# Reshaping a nanobody against an Hsp20 protein

The target is an Hsp20/alpha crystallin family protein from a Bryobacteraceae bacterium.

Target sequence: MTVFLFSAPRQVAEWSPAVDIYRTVNGWILKFDLAGVRLEDVHVHFGKRCVKLSGVRRDSMLEDFCTHYSMEITYSRFERTVDLPEDLDAVKSRLEYQDGILLVRITRREEKTNE

Starting nanobody, numbered sequentially along its chain: QVQLQESGGGLVQAGGSLRLSCAASGSSVSKYVVDWDRQAPGKQRELVATIARGGITLYADSVKGRFTISRDNAKNTVYLQMNSLKPEDTAVYYCNAADELDLSEDDDYWGQGTQVTVSS

In silico complex, binder last:
């Protein structure tokens, strides 16, 4: 009787989500591929000149009596920092998460300094 | 069309907590992206937190881990729980509601603002 024993998956490499960055007339759109990530596990923060994305992609496979045959999907904590060439102090942001795609839309506010 | 009323501001000692409320009327708050912005004297208005229509949230790094935005659809209200307050959090806080499909500020709905003052 031969038992296939795989060690538990390990932190071989952290997953870094792919991102497309669009420059718009008055700002930016960041499109993150977060396939398989649950909404409650997504966290977004703005730094001065960056957008920081973090979270975890969980493996929801619950089959107790199978072994790994070929594994290409990374299930781990993830972080991605997207640096932008301008300050994000005075911006408006819109977030949409659908079908594993996170859209972060960034628009410059029209701010008037006192003169 | 939605009307917004902020409440919950006031004077608090550093390290204290406040909860701001943004009560909506005229429409369901769940139809909108809701932001909390703040503006301190002599500074530009800045984004503090956002809750999207689907519930995803975003925070400025300056409030990360201290502030929490949430939505209660039954009360038609968005909250900002502010913990571990610092003097630099002193500002007028505004809630803003925008249609999820519209990125223009021209169509946004704003509350009147509520003052938060954090003494050292």
């Amino acid at each position: 009787m031969t038992v296939f024993l795989f060690s538990a998956p390990r932190q071989v490499a952290e997953w870094s989500p792919a991102v497309d960055i669009y420059r718009t007339v008055n700002g930016w759109i960041l499109k993150f591929d977060l396939a398989g990530v649950r909404l409650e596990d997504v966290h977004v923060h703005f730094g001065k000149r960056c957008v920081k994305l973090s979270g975890v992609r969980r493996d929801s496979m619950l089959e107790d009596f199978c072994t790994h045959y070929s594994m290409e999907i990374t299930y781990s904590r993830f972080e991605r920092t997207v640096d932008l060439p301008e300050d994000l102090d005075a911006v408006k942001s819109r977030l949409e998460y659908q079908d594993g795609i996170l859209l972060v839309r960034i628009t410059r506010r029209e701010e008037k300094t006192n003169e | 069309q939605v009307q917004l009323q902020e409440s919950g501001g006031g004077l608090v000692q550093a390290g204290g907590s406040l909860r701001l409320s943004c009560a909506a009327s005229g429409s369901s708050v769940s139809k909108y992206v809701v932001d909390w912005d703040r503006q301190a004297p002599g500074k530009q208005r800045e984004l503090v937190a956002t809750i999207a229509r689907g519930g995803i949230t975003l925070y400025a790094d300056s409030v990360k881990g201290r502030f929490t935005i949430s939505r209660d659809n039954a009360k038609n209200t968005v909250y900002l729980q502010m913990n571990s307050l610092k003097p630099e959090d002193t500002a007028v806080y505004y809630c803003n509601a925008a249609d999820e499909l519209d990125l223009s500020e021209d169509d946004d709905y704003w509350g009147q603002g509520t003052q938060v003052t954090v003494s050292s």

Every structure here is a prediction, and every verdict on binding is computed from those structures rather than measured.

## CDR2 and the target's hydrophobic patch

The first mutant carries G55D in the binder's CDR2, where the glycine has no lasting contact with the target. With this substitution, predicted binding comes out far weaker than for the baseline, meaning the best design so far, here the starting nanobody. The mutant cannot be placed reliably on the target. The loop may need glycine's flexibility, or a charge may be unwelcome near target L39.

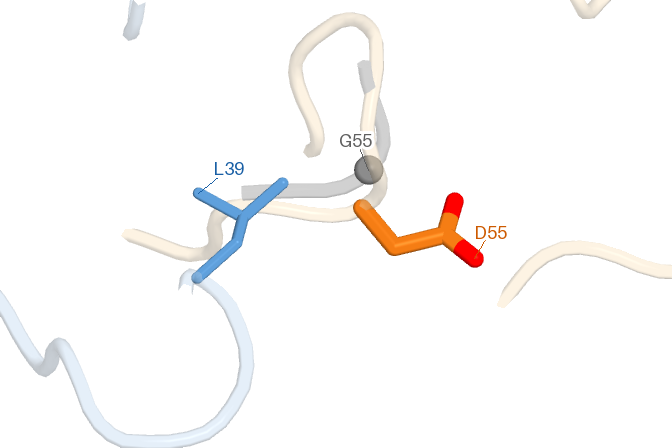
Binder G55D near target L39, with the old residue in gray, the new side chain in orange and the target in blue. The close-ups each come from a single predicted structure, whose polar contacts are dashed; the text counts only contacts that most of the models share.

The next mutant pairs I56E with Y59R. Binder I56 rests on target L39, V42 and L95, while Y59 lies against target H45 and forms backbone hydrogen bonds with V44 and F46. What happens to predicted binding is that it drops sharply. No dependable complex emerges. Putting a carboxylate among hydrophobic side chains is a plausible cause, although Y59R may contribute.

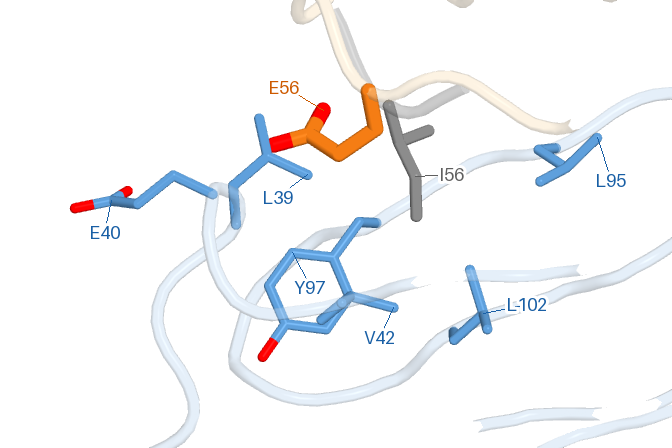
I56E, overlaid on the earlier design's pose, with target L39, E40, V42, L95, Y97 and L102.

I56Y and L58I change the same isoleucine and a binder leucine that sits on target V44, F46 and L95. Against the baseline, the pair likely loses on computed binding, by a wide margin. The mutant's position is uncertain. Both new residues are largely hydrophobic, which suggests that size or branching matters too.

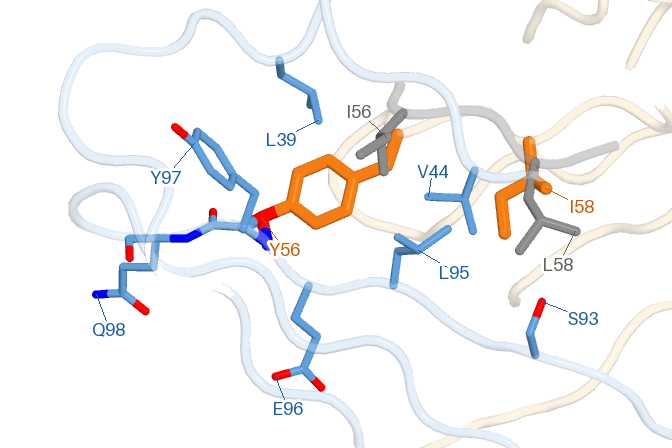
I56Y and L58I with target L39, V44, S93, L95, E96, Y97 and Q98.

## The loops at the rim

G54S and S104D alter a CDR2 glycine that grazes target L39 and a CDR3 serine that grazes target K92. These substitutions in the binder greatly strengthen predicted binding, and both enter the baseline. S54 still only brushes L39, and D104 has no steady partner, so the contacts do not explain the gain. A steadier loop or general attraction to the target's basic residues might.

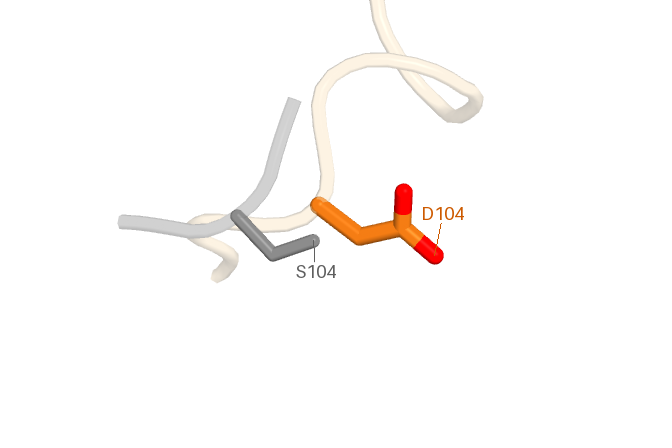
S104D in the binder, with no target residue near enough to be drawn.

In CDR3, D99P replaces an aspartate that skims target R94, and E105Y replaces a glutamate lying against target K92, close to the like-charged E110. According to the structural model, the pair greatly decreases binding. There is no trustworthy pose to inspect. Proline may distort the loop, or the loss of two negative charges may outweigh any relief from repulsion.

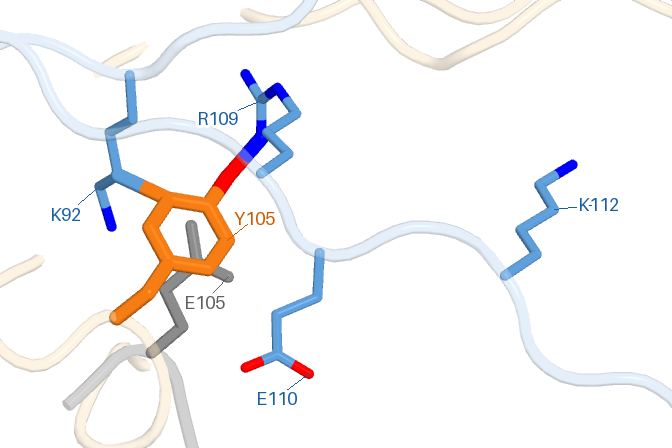
E105Y with target K92, R109, E110 and K112.

## CDR2 along the target's strands

T50W enlarges a binder residue in light contact with target S93 and L95, while Y59T shortens the one hydrogen-bonded to the backbone of target V44 and F46. The resulting nanobody is predicted to be a far looser binder than the baseline. It finds no convincing position, perhaps because tryptophan lacks room or threonine covers target H45 poorly.

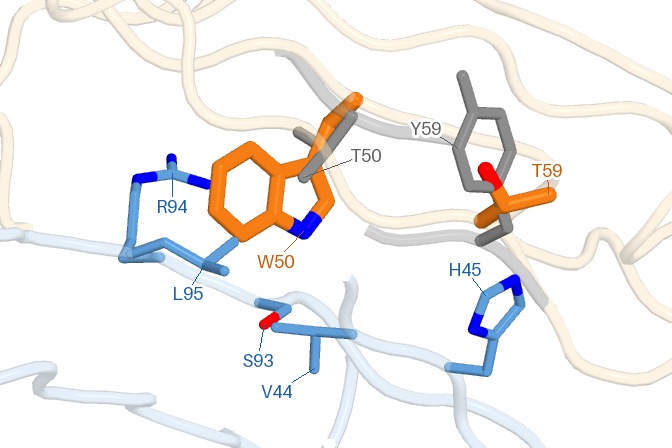
Y59T and T50W, overlaid on the earlier design's pose, with target V44, H45, S93, R94 and L95.

I56L, made alone, moves the branch point of the side chain resting on target L39, V42 and L95. With I56L, predicted binding comes out stronger than for the baseline, and the substitution is kept alongside G54S and S104D. Leucine touches the same residues, so the benefit probably comes from a more comfortable fit to the same hydrophobic patch.

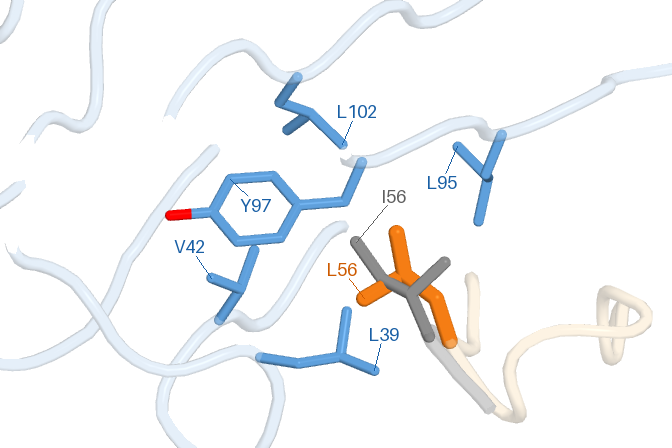
I56L with target L39, V42, L95, Y97 and L102.

L58W comes with Y59H. Binder L58 now contacts target V44, F46, S93 and L95, and Y59 retains its backbone pairing and its contact with target H45. What happens to modelled binding is that it falls steeply. The complex is no longer well defined. An indole at position 58 may be too bulky to let the backbones meet, though its effect cannot be separated from the histidine's.

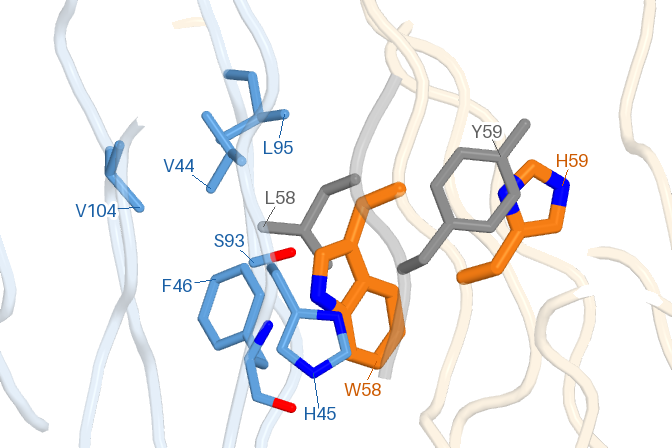
L58W and Y59H with target V44, H45, F46, S93, L95 and V104.

## Around target R94

A98L and D102L place leucines at CDR3 positions that only brush target R94. Against the baseline, this mutant likely loses heavily on predicted binding. L98 reaches target K92, while L102 finds no stable contact. Binder V33, D35 and L103 all let go of R94, D35 and W110 engage target R109, and binder E100 approaches target E96. This rearrangement, which brings like charges together, may cost more than the new contacts return.

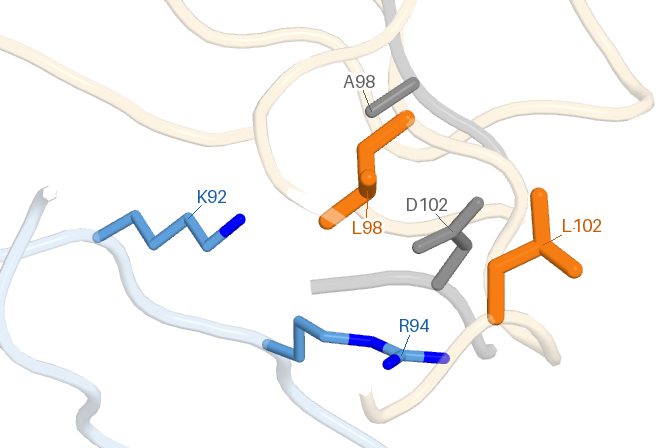
A98L and D102L with target K92 and R94.

V33A trims a CDR1 valine that leans on target R94, and L101D changes a CDR3 leucine with no regular partner. Together in the binder, they strengthen predicted binding, and both join the baseline. Neither new residue holds a target contact, but binder D35 gains a salt bridge to target R109, while binder E105 eases away from K92 and R109. The bridge or the added negative charge could be responsible, and neither substitution can be credited alone.

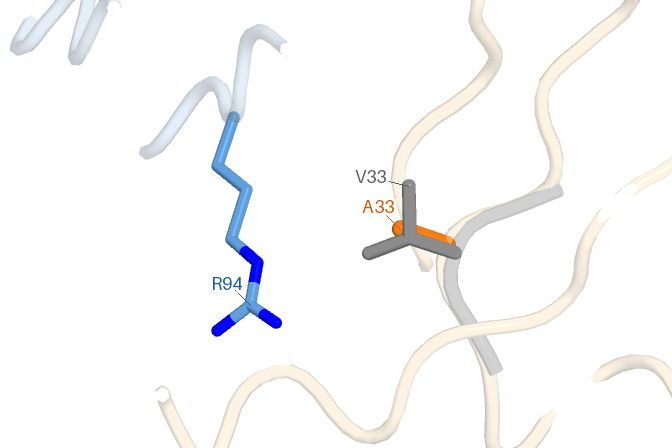
V33A beside target R94.

## Side chains flanking binder L58

L56E puts an acid in place of the leucine that now covers target L39, V42, L95 and Y97. According to the structural model, it decreases binding severely. No reliable arrangement is found. Unlike the earlier I56E mutant, this one isolates the position, supporting the inference that the patch cannot repay the cost of stripping water from a charge.

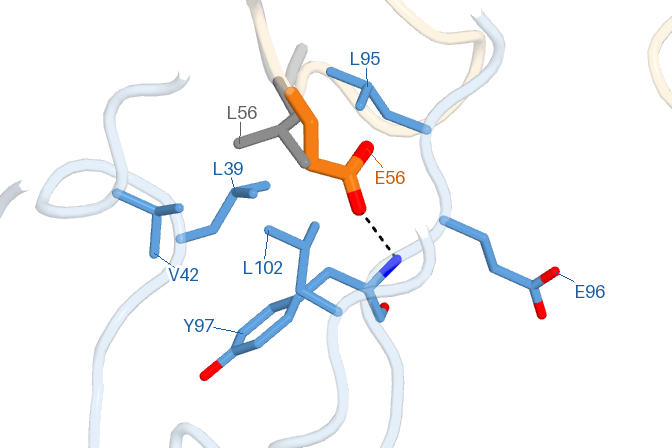
L56E with target L39, V42, L95, E96, Y97 and L102.

Y59K changes the backbone-paired tyrosine beside target H45, and E105L changes a CDR3 glutamate that now only skims target K92 and R108. The resulting nanobody is expected to be a looser binder than the baseline. K59 keeps the hydrogen bonds and the H45 contact, and binder L105 lightly touches target K92, R94, R105 and T107. The pairing therefore does not require tyrosine. The loss may reflect the missing ring, or a more positive binder facing a basic surface.

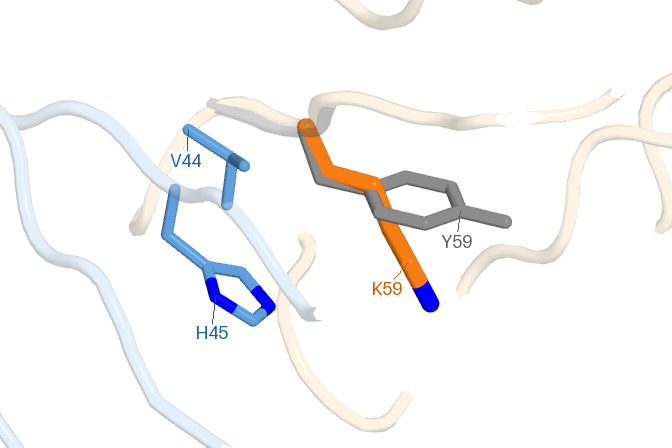
Y59K with target V44 and H45.

## CDR3, the basic surface and the edges of CDR2

N96I replaces a CDR3 asparagine that makes no persistent target contact. With N96I, predicted binding comes out about equal to the baseline, so it is not retained. I96 meets target R109, binder D108 forms a salt bridge to that arginine, and binder Q44 and L47 reach target A90 and K92, respectively. Extra contacts do not necessarily make a better design.

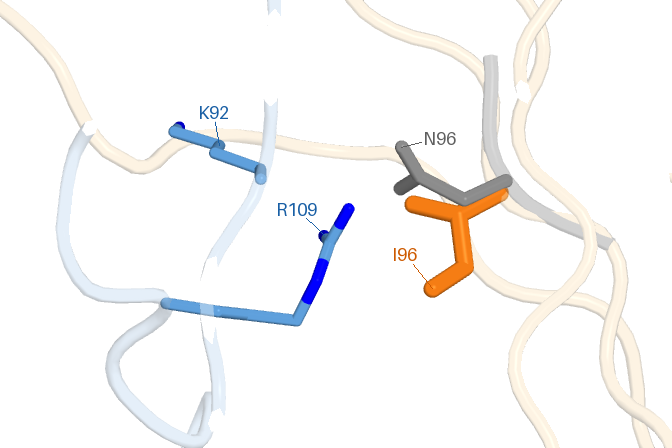
N96I with target K92 and R109.

S54Y and D108Y replace the serine grazing target L39 and an aspartate that forms a salt bridge with target K92. What happens to computed binding is that it goes down a long way. Y54 still hardly reaches L39, while Y108 lies against K92 and hydrogen-bonds to target R94. These contacts probably fail to make up for the lost charge pair.

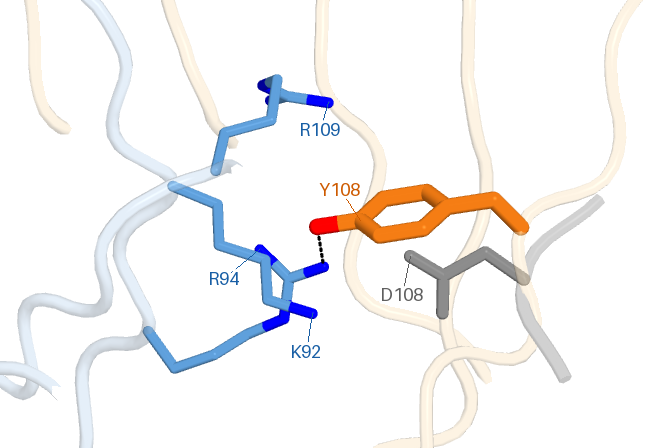
D108Y with target K92, R94 and R109.

D108Y, at the same salt-bridging position, is next paired with T57Y, where the threonine lightly touches target V44 and L95. Against the baseline, the combination likely loses badly on modelled binding. Y57 remains peripheral and Y108 rests on target K92, while binder L58 loses target S93 and binder D61 loses its packing against F46 and G47. The shared D108Y is the natural suspect in both mutants, but it is never tested alone.

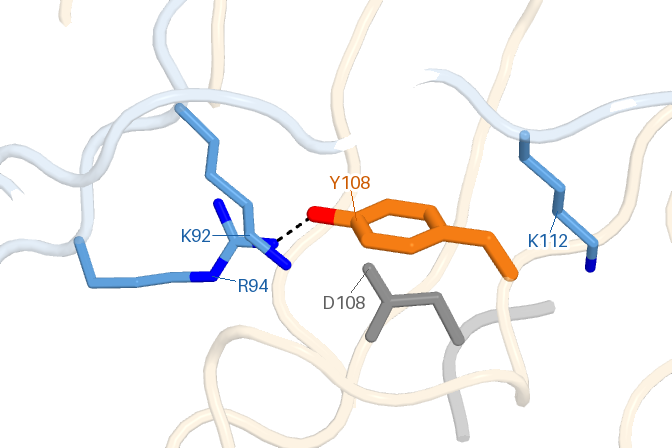
D108Y with target K92, R94 and K112.

D102S and L103F alter CDR3 residues that currently have no steady hold on the target. These substitutions in the binder leave predicted binding roughly as it is, and the baseline stands. S102 gains a backbone hydrogen bond with target R94, and F103 settles against target R105. Losing a negative charge may offset those additions.

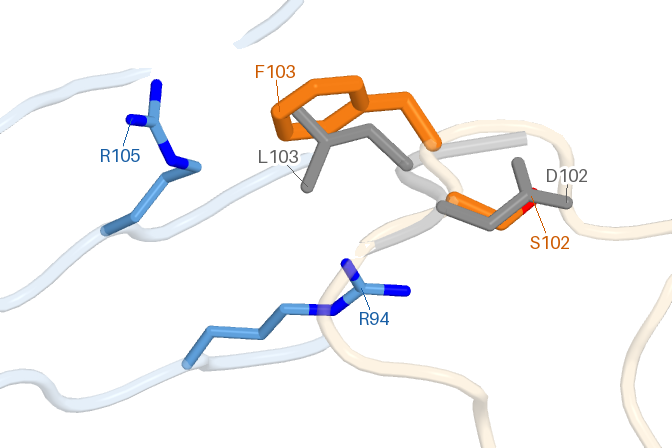
L103F and D102S with target R94 and R105.

Y59P and D108S change the residue paired with the backbone of target V44 and F46 and the aspartate bridging to target K92. According to the structural model, they decrease binding drastically. The mutant's placement is unresolved. Proline has no amide hydrogen to donate, so it probably breaks the pairing, and serine cannot form the salt bridge.

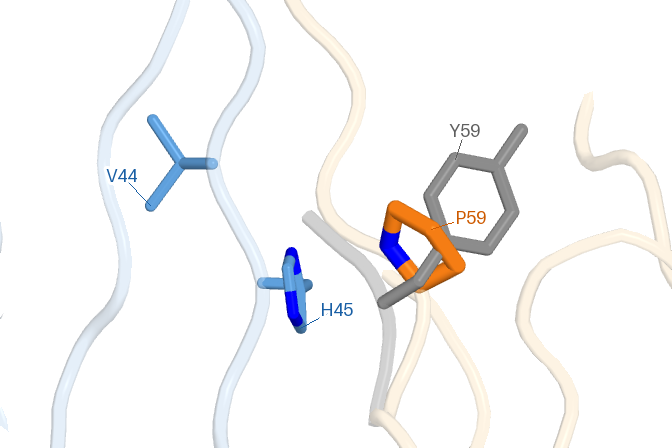
Y59P with target V44 and H45.

## The whole interface

The best design carries V33A, G54S, I56L, L101D and S104D. Its interface is modelled with confidence, and it is predicted to bind far better than the starting nanobody.

Final sequence: QVQLQESGGGLVQAGGSLRLSCAASGSSVSKYAVDWDRQAPGKQRELVATIARSGLTLYADSVKGRFTISRDNAKNTVYLQMNSLKPEDTAVYYCNAADEDDLDEDDDYWGQGTQVTVSS

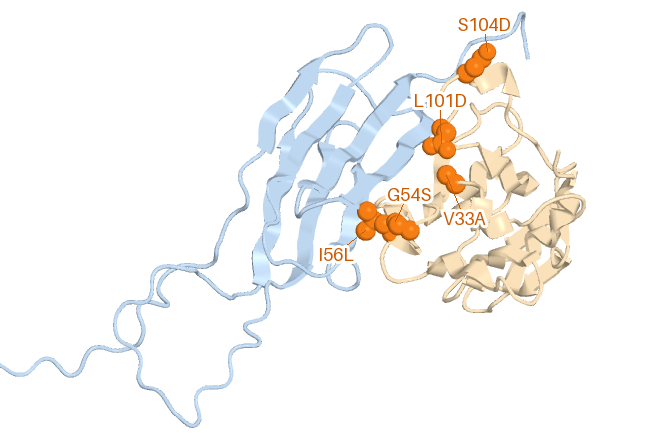
The final complex, with the target in pale blue, the binder in pale orange and side chains that differ from the start as orange spheres.

The predictions favor medium-sized aliphatic side chains on the target's hydrophobic patch: leucine at binder position 56 against L39, V42, L95 and Y97, and leucine at 58 against V44, F46, S93 and L95. Beside them, binder Y59 and D61 need backbones able to pair with the target strand at V44 and F46. D61 also bridges to target K52, while binder L47 and A60 cover F46 and binder K64 meets H45.

Toward the target's basic surface, the predictions favor acids. Binder D35 and D37 pair with target R109, and binder D108 with target K92. The aspartates at binder positions 101 and 104 fit this trend, although each arrives with another substitution and neither makes a steady contact on arrival.

The clearest things to avoid are aspartate at binder position 55 and glutamate at 56. Paired substitutions also argue, less directly, against large aromatics at 50, 56 and 58, proline at 59 or 99, and giving up the acid at 105 or 108.